# Mutating a minibinder against DEBR0S4_13102g1_1

The surface covered by the binder was a helical face of DEBR0S4_13102g1_1, a Saccharomycetales protein whose sequence here may represent a single domain. The binder was a 69-residue miniprotein with two helices.

Target sequence: MEPPTKKVKRRRNNDPSKQLSEEEKKLHHIQSEHRRREQIRSTFDRLVEIVPDLTANEKRSELTVITKTTSYIEKLREQNKRLVDLAQKKGIPMEKSVIKS

Starting binder: VKLSLKELIEELINLTYSIYESYIAEYKKSGEKNSKASKRYLKKLKKLFKKIKRLWKELEEEEEEEEEQ

A model of the two together, with the target as the first chain:
């Protein structure tokens, strides 16, 4: 029972480049999972350092950290837009796209 | 170390995808018991992802405006 579906791959693809692609995808998945775990830890530690107002309990919740990080980004973008707009009105050059602490 | 807004948003997108995939894996593992809470969590992640993607697009538009200046 092997109907051709969208996910059906001709596993018998004897094209060497196609076989390499499938092995590359498998390696990519394994490497992606390791990198994902490393990125999660690294990014989480970074976010906890960068985002203000995270309580100890909030730092334990990935959803909360992401939610507050998103809110913080929106706040920074709005502040940056205000500063750039103000600088343009007064002719003051400013660095853009830089997060200031 | 400075982090540009674009780089921060990019990392948030990657992090959100990673957490979303991890949560789906846990949901499949225990979804029969706590599926409603898991659905709400996934819904919140999806909302956050949409918001982050929107911020990414807005940032790209801002960069194009800066180049014109």
């Amino acid at each position: 029972m092997e109907p051709p579906t969208k996910k059906v791959k001709r596993r018998r693809n004897n094209d060497p480049s196609k076989q390499l692609s499938e092995e590359e995808k498998k390696l990519h998945h394994i490497q992606s999972e390791h990198r994902r775990r490393e990125q999660i830890r690294s990014t989480f530690d970074r976010l906890v350092e960068i985002v203000p107002d995270l309580t100890a309990n909030e730092k334990r919740s990935e959803l909360t950290v992401i939610t507050k990080t998103t809110s913080y980004i929106e706040k920074l973008r709005e502040q940056n837009k205000r500063l750039v707009d103000l600088a343009q009105k007064k002719g003051i050059p400013m660095e853009k796209s830089v997060i200031k602490s | 170390v400075k982090l540009s807004l674009k780089e921060l948003i990019e990392e948030l997108i990657n992090l959100t995808y990673s957490i979303y995939e991890s949560y789906i894996a846990e949901y499949k593992k225990s979804g029969e018991k706590n599926s409603k809470a898991s659905k709400r969590y996934l819904k919140k992640l999806k909302k956050l992802f949409k918001k982050i993607k929107r911020l990414w697009k807005e940032l790209e538009e801002e960069e194009e405006e800066e180049e014109e200046q």

All structures and binding effects described here were computed, and none was measured experimentally. Each step mutated the working design, the best binder found up to that point, and was judged against it. The starting binder had no reliably modelled position on the target.

## Step 1: L15F

The binder received L15F in its first helix, and the predicted outcome was improved binding. A defined complex emerged, with F15 lying against target I40, T43, F44, L47 and I66. The aromatic ring probably filled this largely nonpolar patch well enough to anchor the helix. F15 was carried forward.

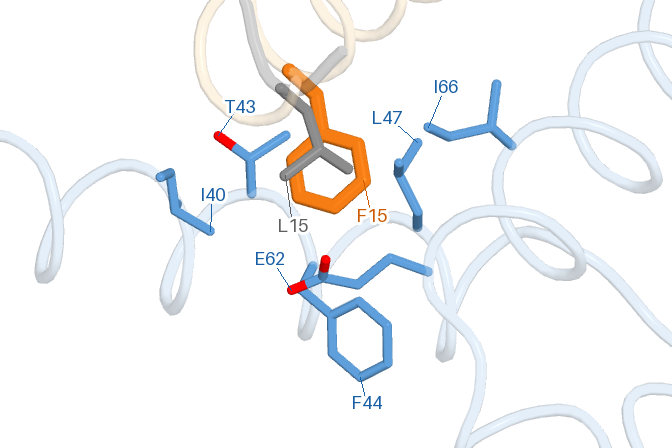
L15F beside target I40, F44, L47 and I66, with the old side chain in gray, the new one in orange and target residues in blue. Throughout, dashed lines are the polar contacts of just the one model drawn; the text counts only contacts that most of the models share.

## Step 2: E58H

Once E58H was made in the second helix, the binder was predicted to grip more loosely than the working design. E58 had rested against target R77 and formed a salt bridge with it. Histidine, usually uncharged, kept no stable contact, and the lost pairing may have mattered in this background. E58 stayed.

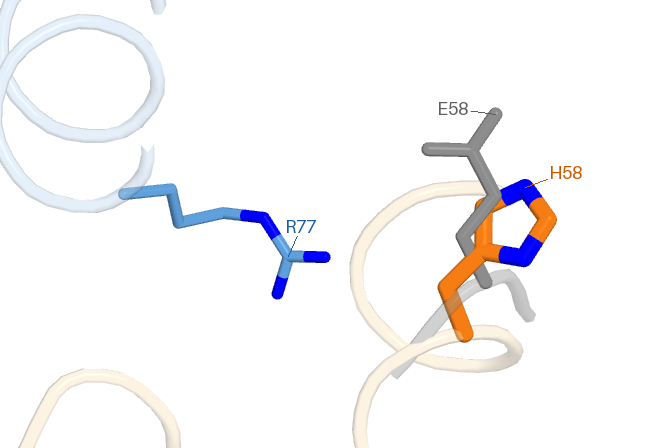
E58H and target R77.

## Step 3: K51N

The K51N variant was a roughly equivalent binder in the prediction. K51, in the second helix, had touched target T70 and paired with E74, whereas the shorter asparagine held neither. These contacts apparently contributed little, and the mutation was not adopted.

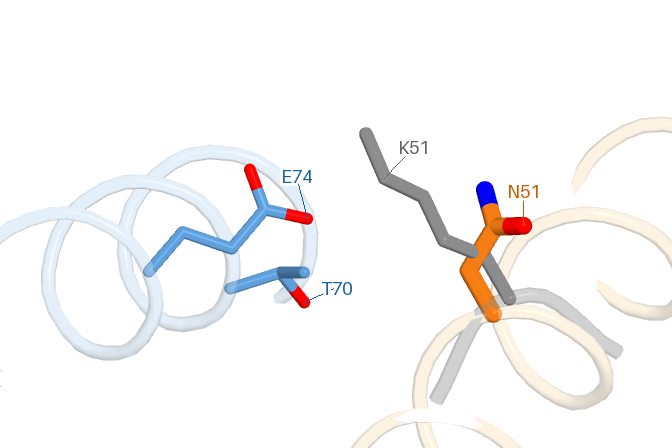
K51N with target T70 and E74.

## Step 4: L45M

For L45M, the model indicated impaired binding. This second-helix position exchanged contact with target L63 for I66. Binder L12 gained target I73, but binder L5, I19 and E58 lost their packing against I73, I40 and R77, respectively. The longer side chain seemed to disturb the wider fit, and leucine was retained.

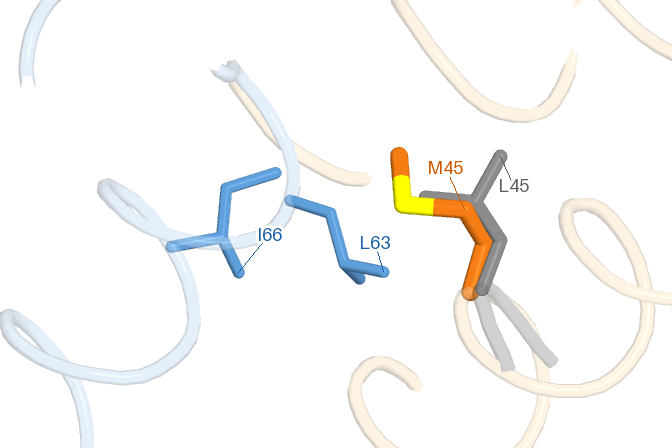
L45M near target L63 and I66.

## Step 5: L12N

Relative to the working design, L12N was predicted to disfavor complex formation. L12, in the first helix, had nestled against target I66, T69 and T70; with asparagine, the binder could no longer be placed reliably. A polar amide probably suited this sheltered site poorly. L12 remained.

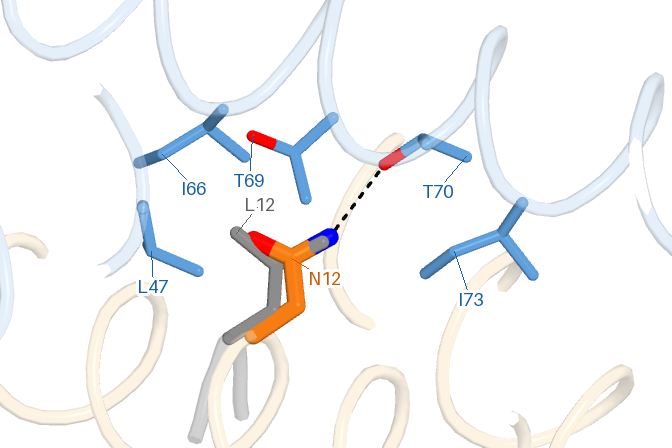
L12N among target I66, T69, T70 and I73.

## Step 6: L59Q

The next mutation was L59Q, in the second helix, and the predicted result was a large improvement. Leucine had only grazed target R77, while glutamine formed a hydrogen bond with it. Binder K2 also gained contact with target V98, and binder E58 lost its packing against R77 while keeping the salt bridge. An amide oxygen is a natural partner for arginine, which plausibly explained part of the gain. Q59 joined the working design.

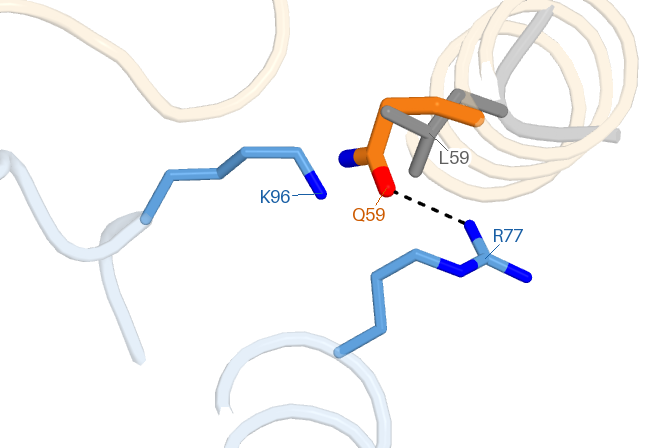
L59Q with target R77 and K96.

## Step 7: F15L

With F15L restoring the original residue, the binder was expected to hold the target far more loosely. Leucine touched target T43, R46 and L47 but lost I40, F44 and I66. The binder shifted: its L5 moved from target I73 to N80, its L8 and I9 met target L76, and its N-terminal contacts with target V98 and I99 disappeared. Even with Q59 present, the ring appeared to set the binder's position, so F15 was kept.

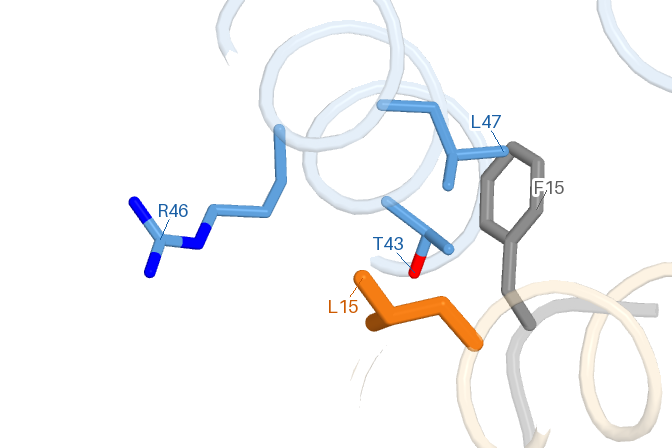
F15L near target T43, R46 and L47, with the old binder laid onto the new pose.

## Step 8: E11M

Set against the working design, the E11M variant was a stronger predicted binder. This first-helix position gave up a salt bridge to target R46 and instead lay against T43 and R46. Binder L8 also reached target Y72, and binder K29 paired with target E33. Arginine has a hydrocarbon stem beneath its charged tip, and covering it may have been worth more than pairing with the charge. M11 was carried forward.

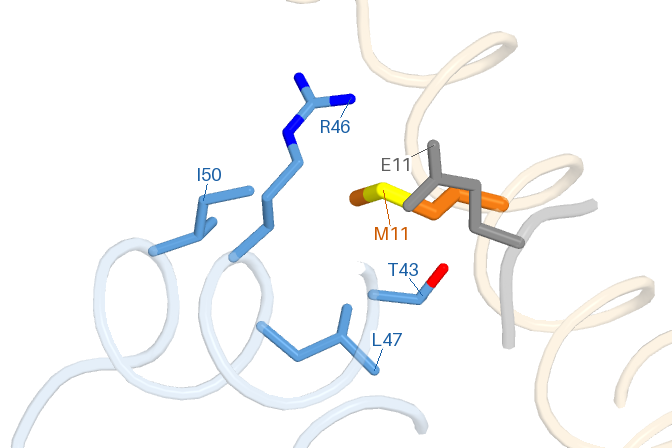
E11M beside target T43, R46, L47 and I50.

## Step 9: K44M

The model returned essentially unaltered binding for K44M. Both side chains reached from the second helix to target L63. The aliphatic part of lysine presumably already supplied what methionine could offer, and K44 stayed.

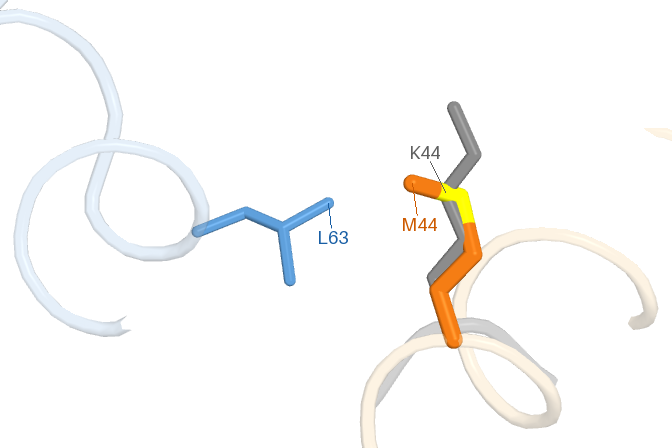
K44M and target L63.

## Step 10: L3I

L3I seemed, in the model, to leave complex formation unaffected. In the binder's N-terminal loop, leucine had only brushed target R46 and I50. Isoleucine settled against target I50 and I99, with a backbone hydrogen bond to I99. Binder E67 gained a salt bridge to target K96, while binder K29 lost its bridge to E33. These peripheral changes brought no net benefit, and L3 was retained.

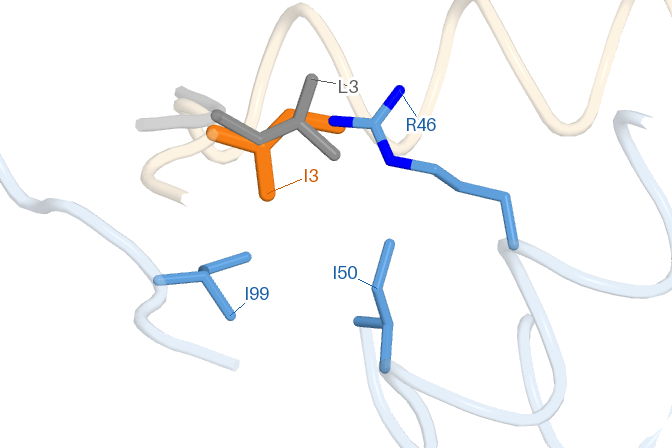
L3I with target R46, I50 and I99.

## Step 11: L12F

The binder was given L12F, and predicted binding declined. The ring kept target I66, T69 and T70 and added L47 and I73, while binder L48 gained target T67. However, binder L5, L8 and I19 lost target I73, Y72 and E62, respectively. The extra bulk probably pried neighboring contacts apart, so a richer local contact did not mean a better interface. Leucine stayed.

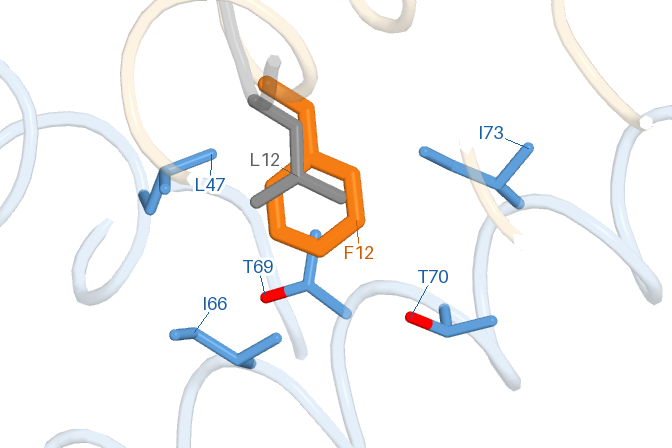
L12F among target L47, I66, T69, T70 and I73.

## Step 12: E58K

After E58K, the binder was expected to grip about as tightly as before. The salt bridge to target R77 gave way to a glancing contact. That charge reversal was tolerated while histidine had been harmful was not explained by these contacts alone, although binder Q59, absent in step 2, may now have held R77 sufficiently. E58 was left in place.

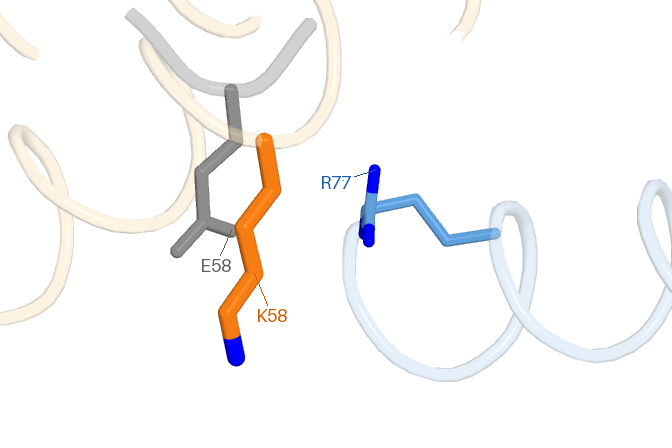
E58K and target R77.

## Step 13: L12Y

The L12Y variant was a far weaker predicted binder than the working design. Leucine's fit against target I66, T69 and T70 was replaced by a complex with no dependable arrangement. Tyrosine combines the bulk of phenylalanine with a hydroxyl that is costly to bury, and both probably counted against it. It was discarded.

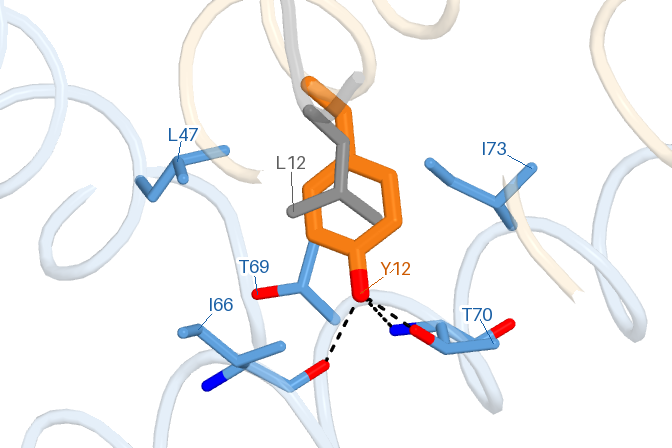
L12Y at target I66, T69, T70 and I73.

## Step 14: L12G

For L12G, the computed result was severely impaired binding. Glycine made no lasting target contact. Binder F15, L48 and I52 picked up target E62, T67 and I73, respectively, but the L5 contact with target I73 and the K29 bridge to target E33 were lost. Removing the side chain likely left a cavity and may also have destabilized the helix. L12 was kept.

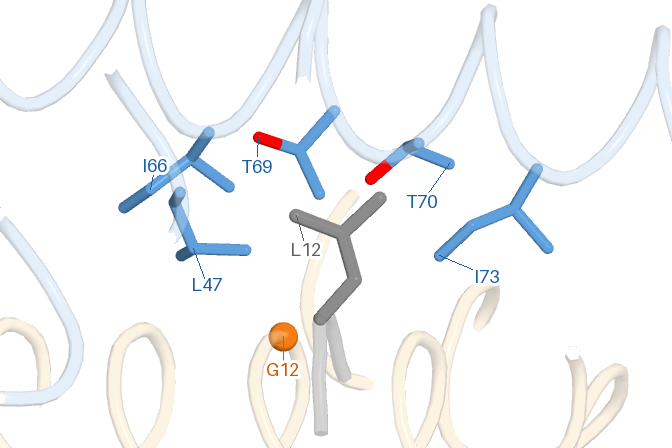
L12G facing target I66, T69, T70 and I73.

## Step 15: K29Q

Compared with the working design, K29Q was predicted neither to favor nor to disfavor the complex. This first-helix position lost its salt bridge to target E33, and binder L48 gained target T67. Exposed ion pairs compete with water, which may explain why this one was dispensable. The mutation was not adopted.

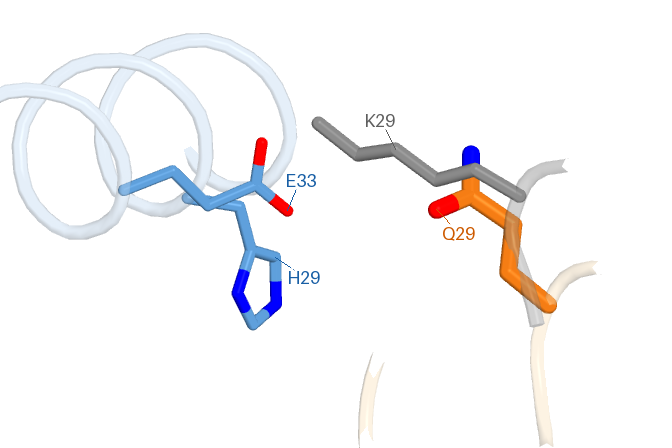
Binder K29Q near target H29 and E33.

## Step 16: L45V

L45V was introduced, and the predicted outcome was no appreciable change. Valine only skimmed target L63, which leucine had contacted firmly. Unlike the longer methionine, a smaller branched residue was apparently accommodated. L45 remained.

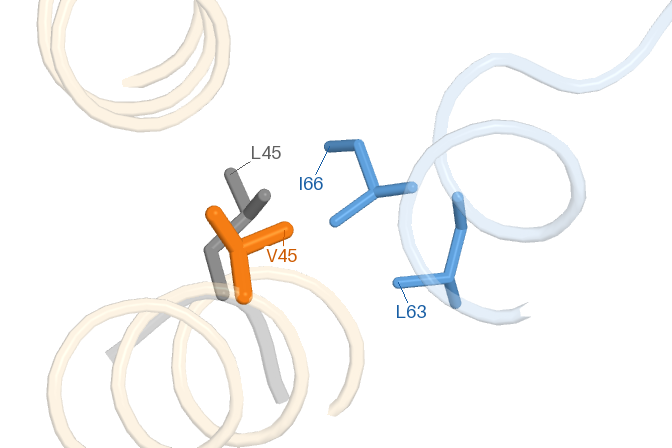
L45V near target L63 and I66.

## Step 17: E66D

Once E66D was made, the modelled grip matched that of the working design. Neither acid, near the end of the second helix, engaged the target consistently, so shortening the side chain had little to disturb. E66 stayed.

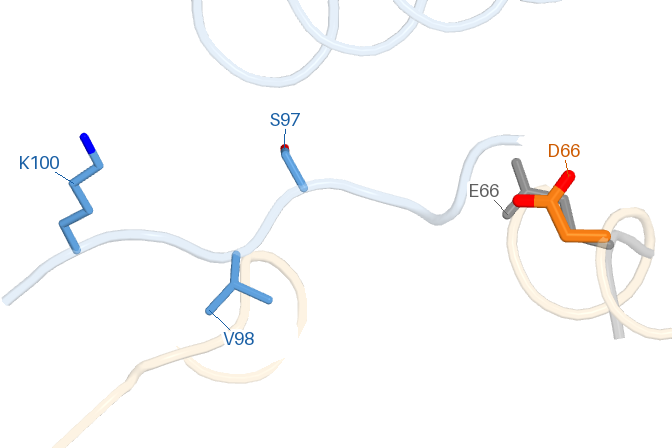
E66D with target S97, V98 and K100.

## Step 18: M11D

The M11D variant was a weaker binder in the prediction. Aspartate formed a salt bridge with target R46 but gave up methionine's packing on T43 and R46, and binder L8 lost target Y72. This mirrored step 8, again suggesting that nonpolar coverage mattered more here than charge pairing. M11 was retained.

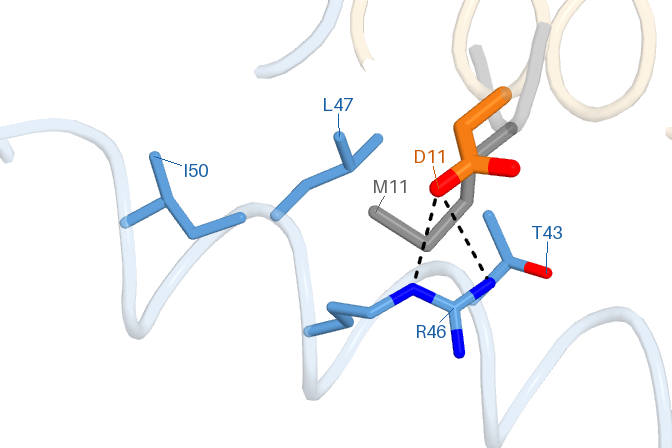
M11D beside target T43, R46, L47 and I50.

## Step 19: L45R

The model indicated greatly impaired binding for L45R. Arginine made only marginal contact with target L63 and I66, and binder L48 lost its hold on L63. A long, charged side chain probably both crowded this nonpolar patch and resisted burial. It was rejected.

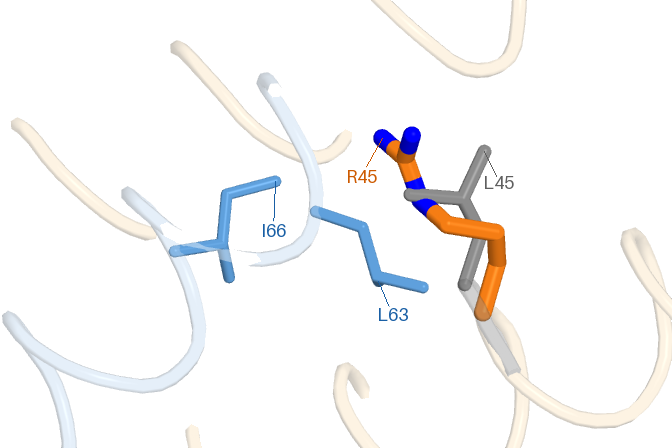
L45R next to target L63 and I66.

## The resulting design

The best design overall was E11M/L15F/L59Q. It was predicted to bind far better than the starting binder, through a confidently modelled interface.

Final binder: VKLSLKELIEMLINFTYSIYESYIAEYKKSGEKNSKASKRYLKKLKKLFKKIKRLWKEQEEEEEEEEEQ

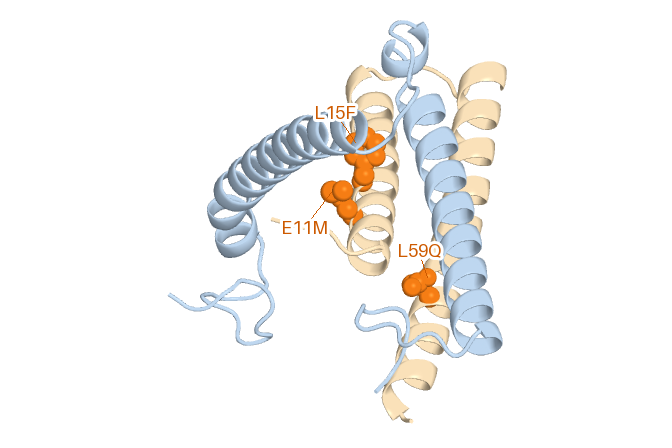
The final complex, with the target in pale blue, the binder in pale orange and side chains differing from the start as orange spheres.

## What the target wanted

The predictions favored a closely fitted nonpolar core on the binder's first helix. Position 15 did best with phenylalanine against target I40, T43, F44, L47 and I66. Position 12 needed leucine against target I66, T69 and T70, with polar, aromatic and glycine replacements all faring worse. At position 11, methionine lying along target T43 and R46 outperformed either acid.

On the second helix, the predictions favored a compact, branched hydrophobe at position 45 beside target L63, and glutamine at position 59 to hydrogen-bond with target R77. The salt bridges from binder K29 and K51 were individually dispensable, as was that from E58 in the design carrying Q59. The main things to avoid were shrinking the ring at 15, changing the size or polarity of 12, and placing long or charged side chains at 45.